Reworking an antibody Fv against a bacterial M48 family peptidase

The target is a bacterial M48 family peptidase, possibly just one domain of it: MARRKRQRRTVYIGEQRWKITRARLRGIYGDCNYATRTIRLHGGLRGVDLLDTLIHELIHARWPDLSEDAVVEFSETLSAVLDAEGFRHAEDQEE

The starting Fv, numbered sequentially along each chain (H: marks heavy, L: light, and target residues go unprefixed), is: VH: EVQLVESGGGVVQPGGSLRLSCAASGFTFYLAPMSWIRQAPGKGLEWVSGINGNGSTTYYRDSVKGRFTISRDNSRKTLYLQMNSLRAEDTAVYYCARANKFSGMIFVFAYWGQGTTVTVSS VL: DIVMTQTPLSLPVTPGEPASISCRSNQDLVASNGNNGLEWYLQKPGQSPRLLIYKASNRRSGVPDRFSGSGAGTDFTLRISRVEAEDVGVYYCMQSLEVPPTFGQGTKVDIK

The two are predicted to dock like this:
Amino acid sequence: MARRKRQRRTVYIGEQRWKITRARLRGIYGDCNYATRTIRLHGGLRGVDLLDTLIHELIHARWPDLSEDAVVEFSETLSAVLDAEGFRHAEDQEE
Amino acid sequence: EVQLVESGGGVVQPGGSLRLSCAASGFTFYLAPMSWIRQAPGKGLEWVSGINGNGSTTYYRDSVKGRFTISRDNSRKTLYLQMNSLRAEDTAVYYCARANKFSGMIFVFAYWGQGTTVTVSS
Amino acid sequence: DIVMTQTPLSLPVTPGEPASISCRSNQDLVASNGNNGLEWYLQKPGQSPRLLIYKASNRRSGVPDRFSGSGAGTDFTLRISRVEAEDVGVYYCMQSLEVPPTFGQGTKVDIK
């Protein structure tokens, strides 16, 4: 049950349907593909690094014109707040 | 304001040791990948070592593997470089750098300290 | 290790004129998302390096519009459309795709 929900997730971003998936990635932790409306996250990411990368790509998907500095700033703030509030990825709670 | 302040440089003889420190402020330190980058006198930039946010993954250029150890103390917001078995070729200004995850890249160095000078001479 | 080669190594310029710096890699710098892991830094005299361009063509916030990056694969260019006196220094390209990240030799830009 829990393992299957980590394979793929569909969400709405700006009234568009997007997929979020884990993948083997070279040179990057994550990306945002507008043509396929797919966010990919490096399969090796864990913990708050996964949270930060996910938030980073969600912001890019919604507002592709934001500067990288703005995206990094907001992603770090949101990740730090959610981490401090105790939000954890399900994989981080396994065994 | 992002600030990175290096310290711990000095003059040592070949075979000696130094520990560099980089005090960080103005950002969420434990989320940021960090690196040491050096510049020998009159020469270009050379990446030395890197470490991810929680410290679980470290990287080294081949010429320093086994001699240098990168580490971080996230509670003190400090990055370290322990340098052992120093050689004349390690003489350089050592910069502390923070990487930003620009489009998922982890080696884009958006912030740099002012550097600390290491001199290895007999 | 990916080798980065800059040309020219020394570039005397006249203020108000354009300048271009070439950076070539011995391997393709294309990441899984099609972006190029190529950055440009400026080190002004007596200062630490400063990030100008990331992903080959994206200008860092606060960097003047006269700086632009282009290229893909193995061949990249930094352009300064109208050189100003404050643009003097050493320009470095760097690949960020693979460990170890590697820099070009630097291009020293000076006023004639």

All structures and binding effects here are computed predictions, and nothing has been measured.

Step 1 combines H:Y30W, H:L31V and H:F102G. H:Tyr30 rests on Val48 and hydrogen-bonds to Asp83, H:Leu31 touches Val48 and Glu76, and H:Phe102 covers Glu68, Asp69 and Val72. With the starting design as the baseline, predicted affinity stays level. The tryptophan moves to Ala80, the valine keeps only Glu76, and the glycine gives up most of the ring's packing. A new hydrogen bond from H:Asn52 to Asp49 may compensate. The starting design remains the current lead, since only improvements are carried forward.

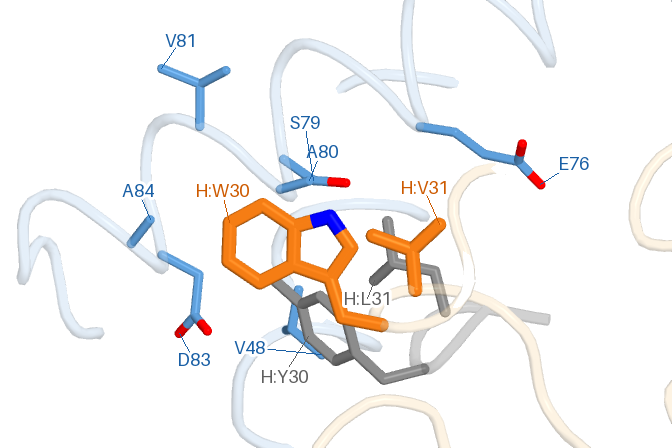
H:L31V and H:Y30W near Val48, Glu76, Ala80 and Asp83, with old side chains gray, new ones orange and target residues blue. These views use one predicted model apiece and draw its polar contacts as dashes; some don't hold up in repeat predictions, and the text doesn't count them.

Step 2 tries H:Y30F, H:I106V and L:N33Y. H:Tyr30 bonds to Asp83, H:Ile106 leans on Tyr29, and L:Asn33 meets Ile28 and Asp31. In terms of modelled binding, this is neither a gain nor a loss. The phenylalanine keeps Val48 but loses the bond, and the valine still reaches Tyr29. The new tyrosine bonds to Arg40, perhaps offsetting the light chain's lost backbone bonds to Arg26.

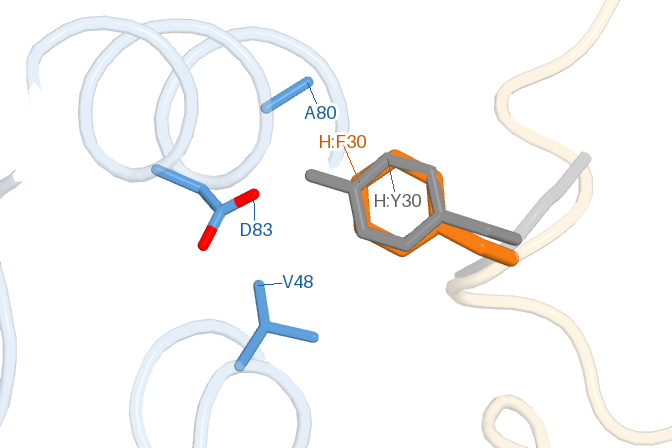
H:Y30F beside Val48, Ala80 and Asp83.

Step 3 pairs H:F102Y, at the ring covering Glu68, Asp69 and Val72, with L:K55R, at a lysine that grazes Glu68. The predicted binding outlook is neutral. The tyrosine keeps the packing and adds a hydrogen bond to Asp69, while the arginine forms a salt bridge with Glu68. Such polar contacts may only just repay the cost of displacing water.

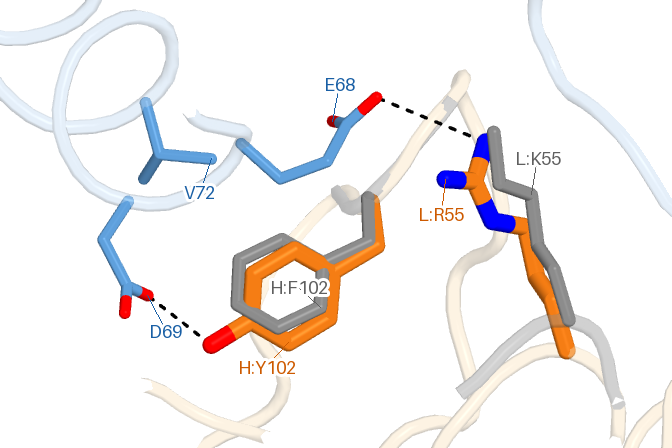
H:F102Y and L:K55R with Glu68, Asp69 and Val72.

Step 4 makes H:Y30L, H:I106V and L:E98Y. The heavy-chain tyrosine sits on Val48 and Asp83, the isoleucine on Tyr29, and the glutamate pairs with Arg26. For binding, the set is predicted to be harmful. No reliable bound arrangement emerges, so contacts cannot explain it. Since H:I106V is tolerated in step 2, suspicion falls on removing the ring at H:30 or the charge at L:98.

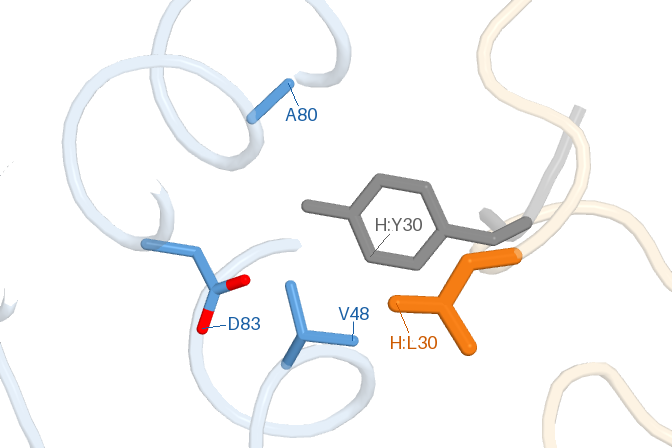
H:Y30L with Val48, Ala80 and Asp83.

Step 5 introduces H:N52L, at the edge of Asp49, and L:R60A, at an arginine salt-bridged to Asp69. With these changes, expected affinity holds steady. The leucine makes only glancing contact and the alanine none that lasts, while the H:Gly53 backbone picks up Asp49. The Asp69 salt bridge looks dispensable here.

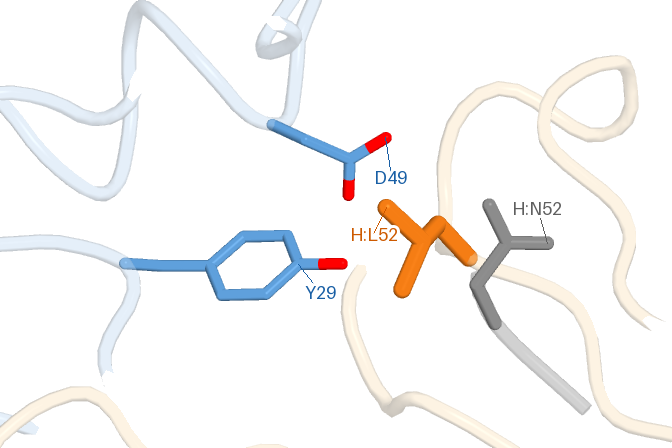
H:N52L near Tyr29 and Asp49.

Step 6 tests H:S103K and L:S61Q. H:Ser103 bonds to Glu68 through both backbone and side chain, and L:Ser61 brushes Asp69. Against the current lead, computed affinity stays at baseline. The lysine keeps the backbone bond and lies against Glu68, and the glutamine bonds to Ser67. No salt bridge forms at the lysine, which may be why the added charge brings no evident benefit.

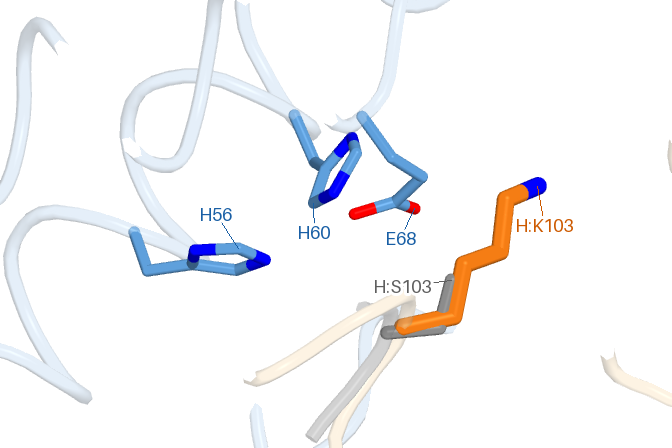
H:S103K near His56, His60 and Glu68.

Step 7 joins H:S103G, at that same Glu68-bonded serine, to H:I106M, at the isoleucine on Tyr29. In terms of predicted binding, this is an improvement over the current lead. The glycine retains the backbone bond, the methionine spreads across Gly27, Ile28 and Tyr29, and H:Lys101 gains a bond to Thr53. A long, flexible side chain probably follows this target loop better than a branched one, though glycine may also help the binder's loop settle. Both changes are kept.

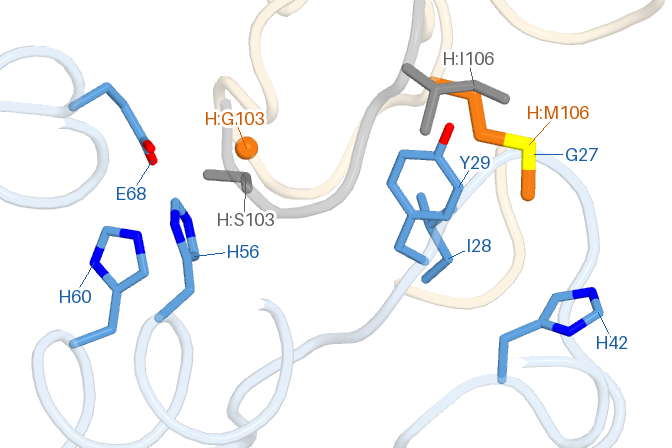
H:I106M and H:S103G with Gly27, Ile28, Tyr29 and Glu68.

Step 8 applies H:R98F, H:Y111D and L:R60H. The arginines form salt bridges with Glu76 and Asp69 respectively, and the tyrosine skims Asp69. The modelled effect on binding is harmful. None of the replacements holds a contact, and H:Lys101 loses its bonds to Thr53 and His56. Removing positive charge and adding negative charge beside an acidic helix is the likely problem.

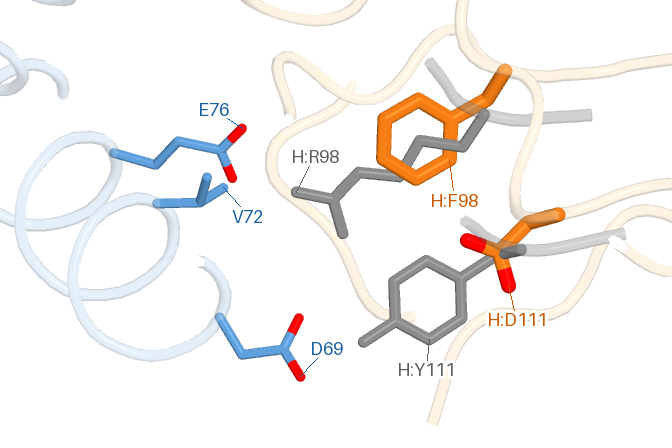
H:R98F and H:Y111D near Asp69, Val72 and Glu76.

Step 9 makes H:P33L and L:S32D. The proline hardly reaches Tyr29, whereas the serine touches Leu25 and hydrogen-bonds to Arg26 and Arg40. With the binder modified this way, predicted affinity holds steady. The leucine stays marginal, and the aspartate keeps only a bond to the Arg26 backbone. Attraction to the nearby target arginines might make up the difference, but no new salt bridge appears.

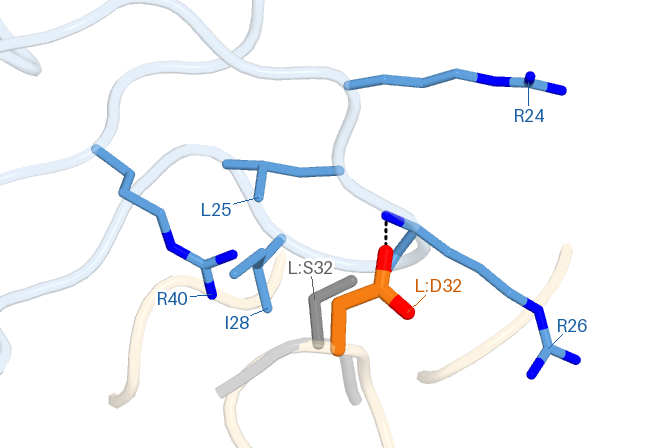
L:S32D among Arg24, Leu25, Arg26 and Arg40.

Step 10 brings H:P33E, H:N100A and H:M105G. The proline and asparagine sit at the fringes of Tyr29 and Val72 respectively, and the methionine rests on Ile28. Relative to the current lead, these changes raise predicted affinity. The glutamate lies against Tyr29 and hydrogen-bonds to it, the alanine fits against Val72, and H:Tyr111 bonds to Asp69. H:Lys101 trades its Thr53 bond for packing. Smaller side chains plausibly let the loop seat closer despite the lost methionine contact, though the credit cannot be divided. All three carry forward.

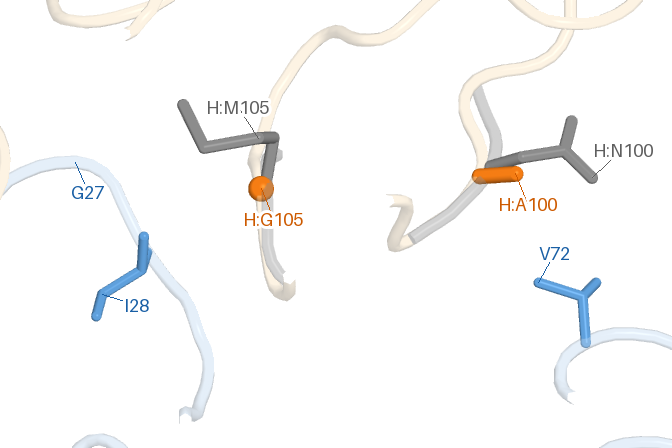
H:M105G and H:N100A with Gly27, Ile28 and Val72.

Step 11 tries H:G103N, H:G105L and L:R60S. H:Gly103 bonds to Glu68, H:Gly105 skirts Gly27 through Tyr29, and the arginine pairs with Asp69. In terms of computed binding, this is a large setback. The asparagine adds a bond to Glu68, but the leucine finds little to touch, H:Ala100 leaves Val72, and H:Lys101 comes off Tyr29 and Thr53. Since losing the arginine is tolerated in step 5, added bulk in the heavy-chain loop is the likelier cause.

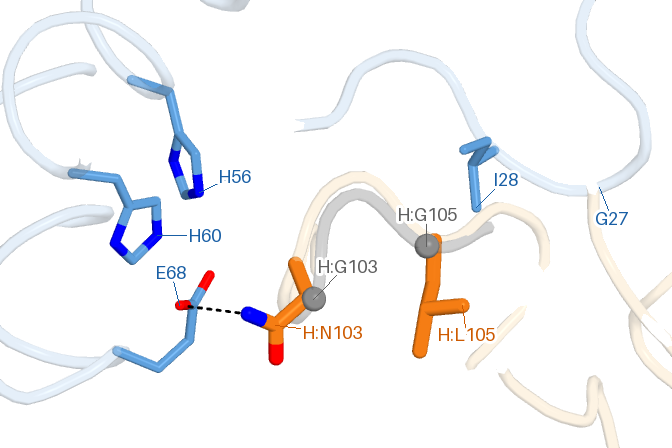
H:G103N and H:G105L near Gly27, Ile28, His56 and Glu68.

Step 12 combines H:T28N, H:G104N and L:S32L. The threonine grazes Glu76 and Ala80, the glycine bonds backbone to backbone with Tyr29, and the serine bonds to Arg26 and Arg40. For binding, the combination is predicted to be very harmful. H:Asn28 reaches Ala80, and H:Asn104 adds bonds to Gly30 and Glu57. However, the leucine loses the serine's bonds, and packing on Tyr29, Thr53 and Val72 slips elsewhere. The new bonds apparently cannot pay for the disturbed fit.

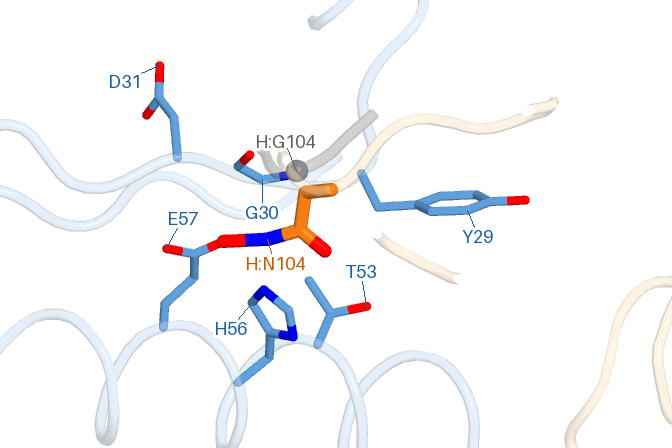
H:G104N with Tyr29, Gly30, His56 and Glu57.

Step 13 pairs H:G104Y, at the glycine bonded to Tyr29, with L:Y54N, at a framework tyrosine lying on Glu68. With these changes, expected affinity falls. Neither new residue keeps a stable contact, and H:Ala100 and H:Lys101 lose packing. There may be no room for a ring at H:104, although uncovering Glu68 could also contribute.

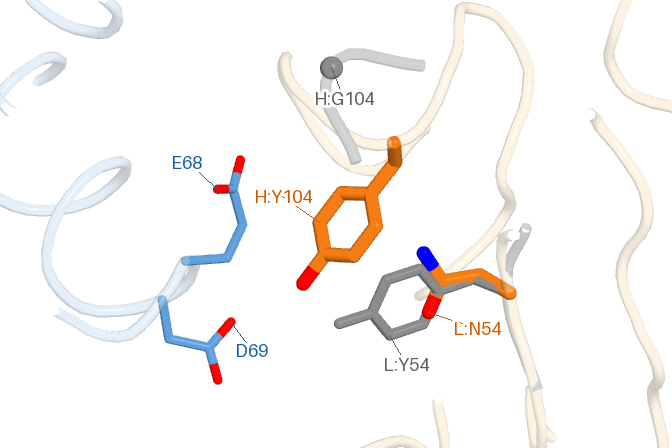
H:G104Y and L:Y54N with Glu68 and Asp69, the earlier binder overlaid on the new pose.

Step 14 makes H:F102I, H:G103P and L:V30I. The phenylalanine spans Glu68, Asp69 and Val72, while the glycine and valine backbones bond to Glu68 and Arg26 respectively. Compared with the current lead, the set sharply lowers predicted affinity. L:Ile30 keeps its bond, but H:Ile102 reaches only Glu68, and proline, which has no backbone NH to donate, loses the Glu68 bond. Because step 1 tolerates losing the ring, proline is the stronger suspect.

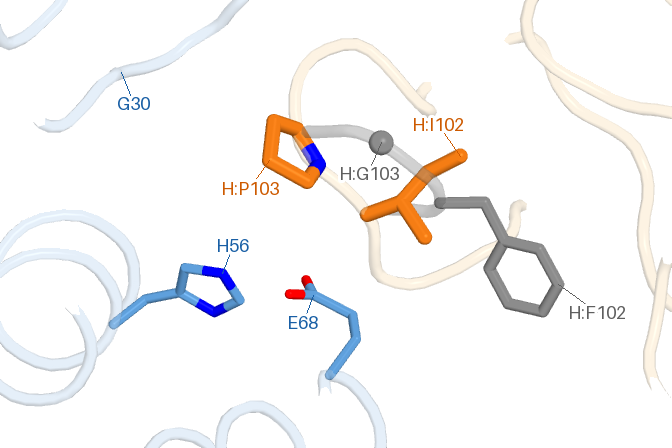
H:G103P and H:F102I with Gly30, His56 and Glu68, the earlier binder overlaid on the new pose.

Step 15 tests H:L31E and L:Y54T. The leucine touches Val48 and Glu76, and the tyrosine Glu68. In terms of modelled binding, this is a major loss. The glutamate bonds to Ser79 and the Ala80 backbone but sits close to Asp52, and the threonine loses hold of Glu68. Repulsion between the acids is a plausible cause, as is the missing tyrosine, a loss shared with step 13.

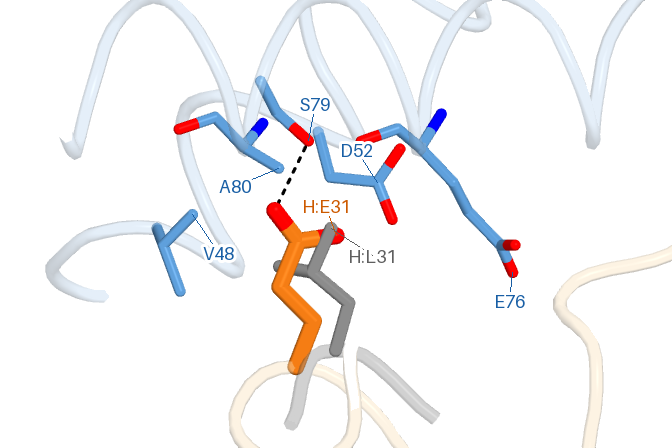
H:L31E among Val48, Asp52, Glu76, Ser79 and Ala80.

Step 16 introduces L:A31L and L:K55R. The alanine rests on Gly27, which the lysine only brushes. For binding, the pair is predicted to be beneficial. The leucine covers both Gly27 and Ile28, while the arginine stays peripheral and L:Val30 loses its bond to Arg26. Extra nonpolar packing is the likeliest explanation, especially as L:K55R also appears in the neutral step 3, but the leucine is not tested alone. Both join the current lead.

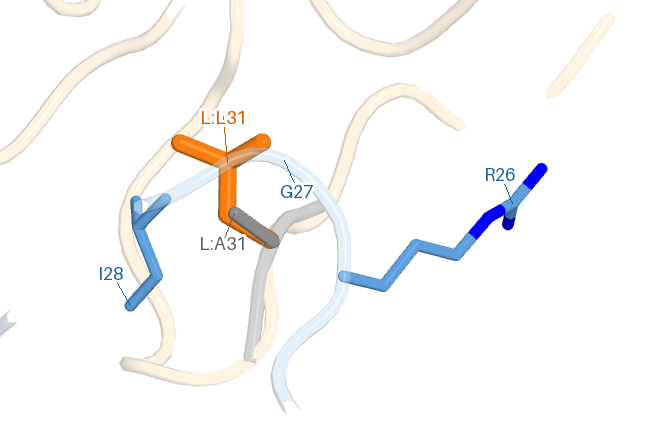
L:A31L beside Arg26, Gly27 and Ile28.

Step 17 applies H:K101W and L:L31S. The lysine lies on Tyr29, pairs with Asp52 and bonds through its backbone to His56, and the leucine covers Gly27 and Ile28. With the binder so modified, computed affinity falls steeply. The tryptophan keeps Tyr29 and His56 and touches Thr53, but cannot replace the salt bridge. The serine loses Ile28, and H:Ala100 leaves Val72. Lost charge pairing and lost packing probably both count.

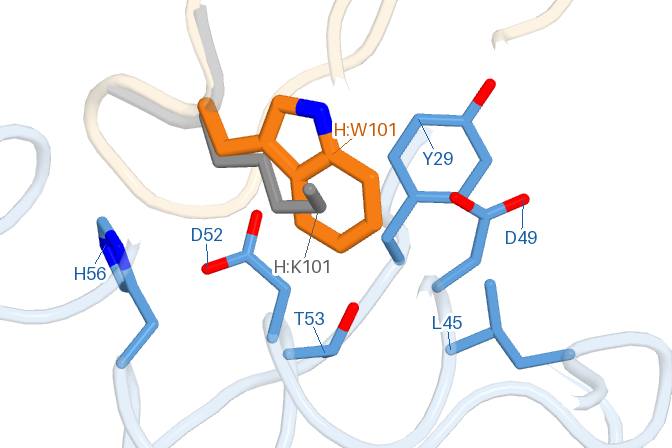
H:K101W with Tyr29, Asp52, Thr53 and His56.

Step 18 tries H:E33P, H:M106L and L:G37A. The glutamate bonds to Tyr29, the methionine spans Gly27 through Tyr29, and the glycine has no lasting contact. The predicted binding outlook is negative. The proline loses Tyr29, the leucine misses Ile28, and the alanine also stays off the target. A looser hold on this target loop is the likely reason, and the changes are dropped.

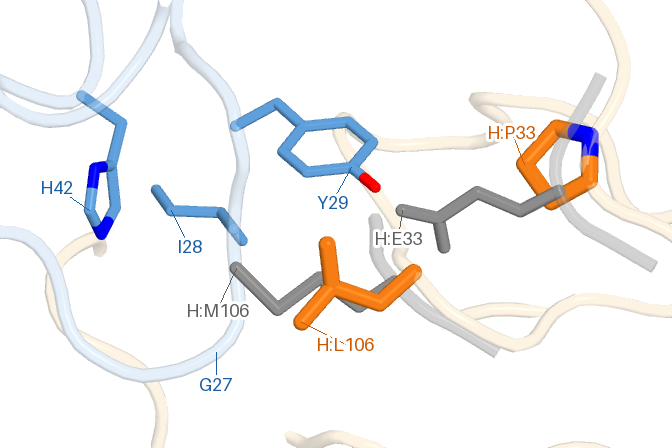
H:M106L and H:E33P near Gly27, Ile28, Tyr29 and His42.

The best design overall is the one from step 16, carrying H:P33E, H:N100A, H:S103G, H:M105G, H:I106M, L:A31L and L:K55R. It has a confidently modelled interface and is predicted to bind far better than the start: VH: EVQLVESGGGVVQPGGSLRLSCAASGFTFYLAEMSWIRQAPGKGLEWVSGINGNGSTTYYRDSVKGRFTISRDNSRKTLYLQMNSLRAEDTAVYYCARAAKFGGGMFVFAYWGQGTTVTVSS VL: DIVMTQTPLSLPVTPGEPASISCRSNQDLVLSNGNNGLEWYLQKPGQSPRLLIYRASNRRSGVPDRFSGSGAGTDFTLRISRVEAEDVGVYYCMQSLEVPPTFGQGTKVDIK

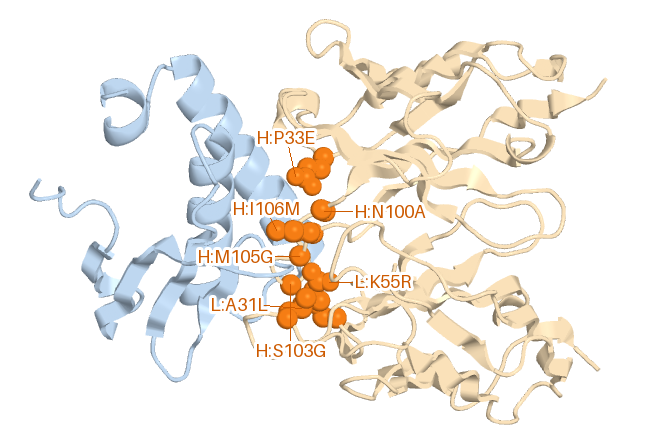
The final complex, with the target pale blue, the binder pale orange and side chains that differ from the start as orange spheres.

So what does this target want? Every step bundles changes, so individual preferences are inferences, but the predictions favor close coverage of the loop from Gly27 to Tyr29, where each improvement adds contact. That means flexible methionine at H:106, nonpolar leucine at L:31 and a hydrogen-bond acceptor such as glutamate at H:33. They also favor a compact heavy-chain CDR3, with alanine at H:100 against Val72 and glycines from H:103 to H:105, preserving the backbone bonds to Glu68 and Tyr29.

Along the acidic helices, the predictions favor positive charge at H:101 for Asp52 and H:98 for Glu76, a nonpolar residue at H:31, and tyrosine at L:54 over Glu68. An aromatic ring at H:30 and glutamate at L:98 facing Arg26 look worth keeping on thinner evidence, while H:102 and L:60 seem more forgiving. The predictions disfavor combinations that put an acid near Asp52, proline at H:103 or bulk into the glycine stretch, even where new hydrogen bonds form.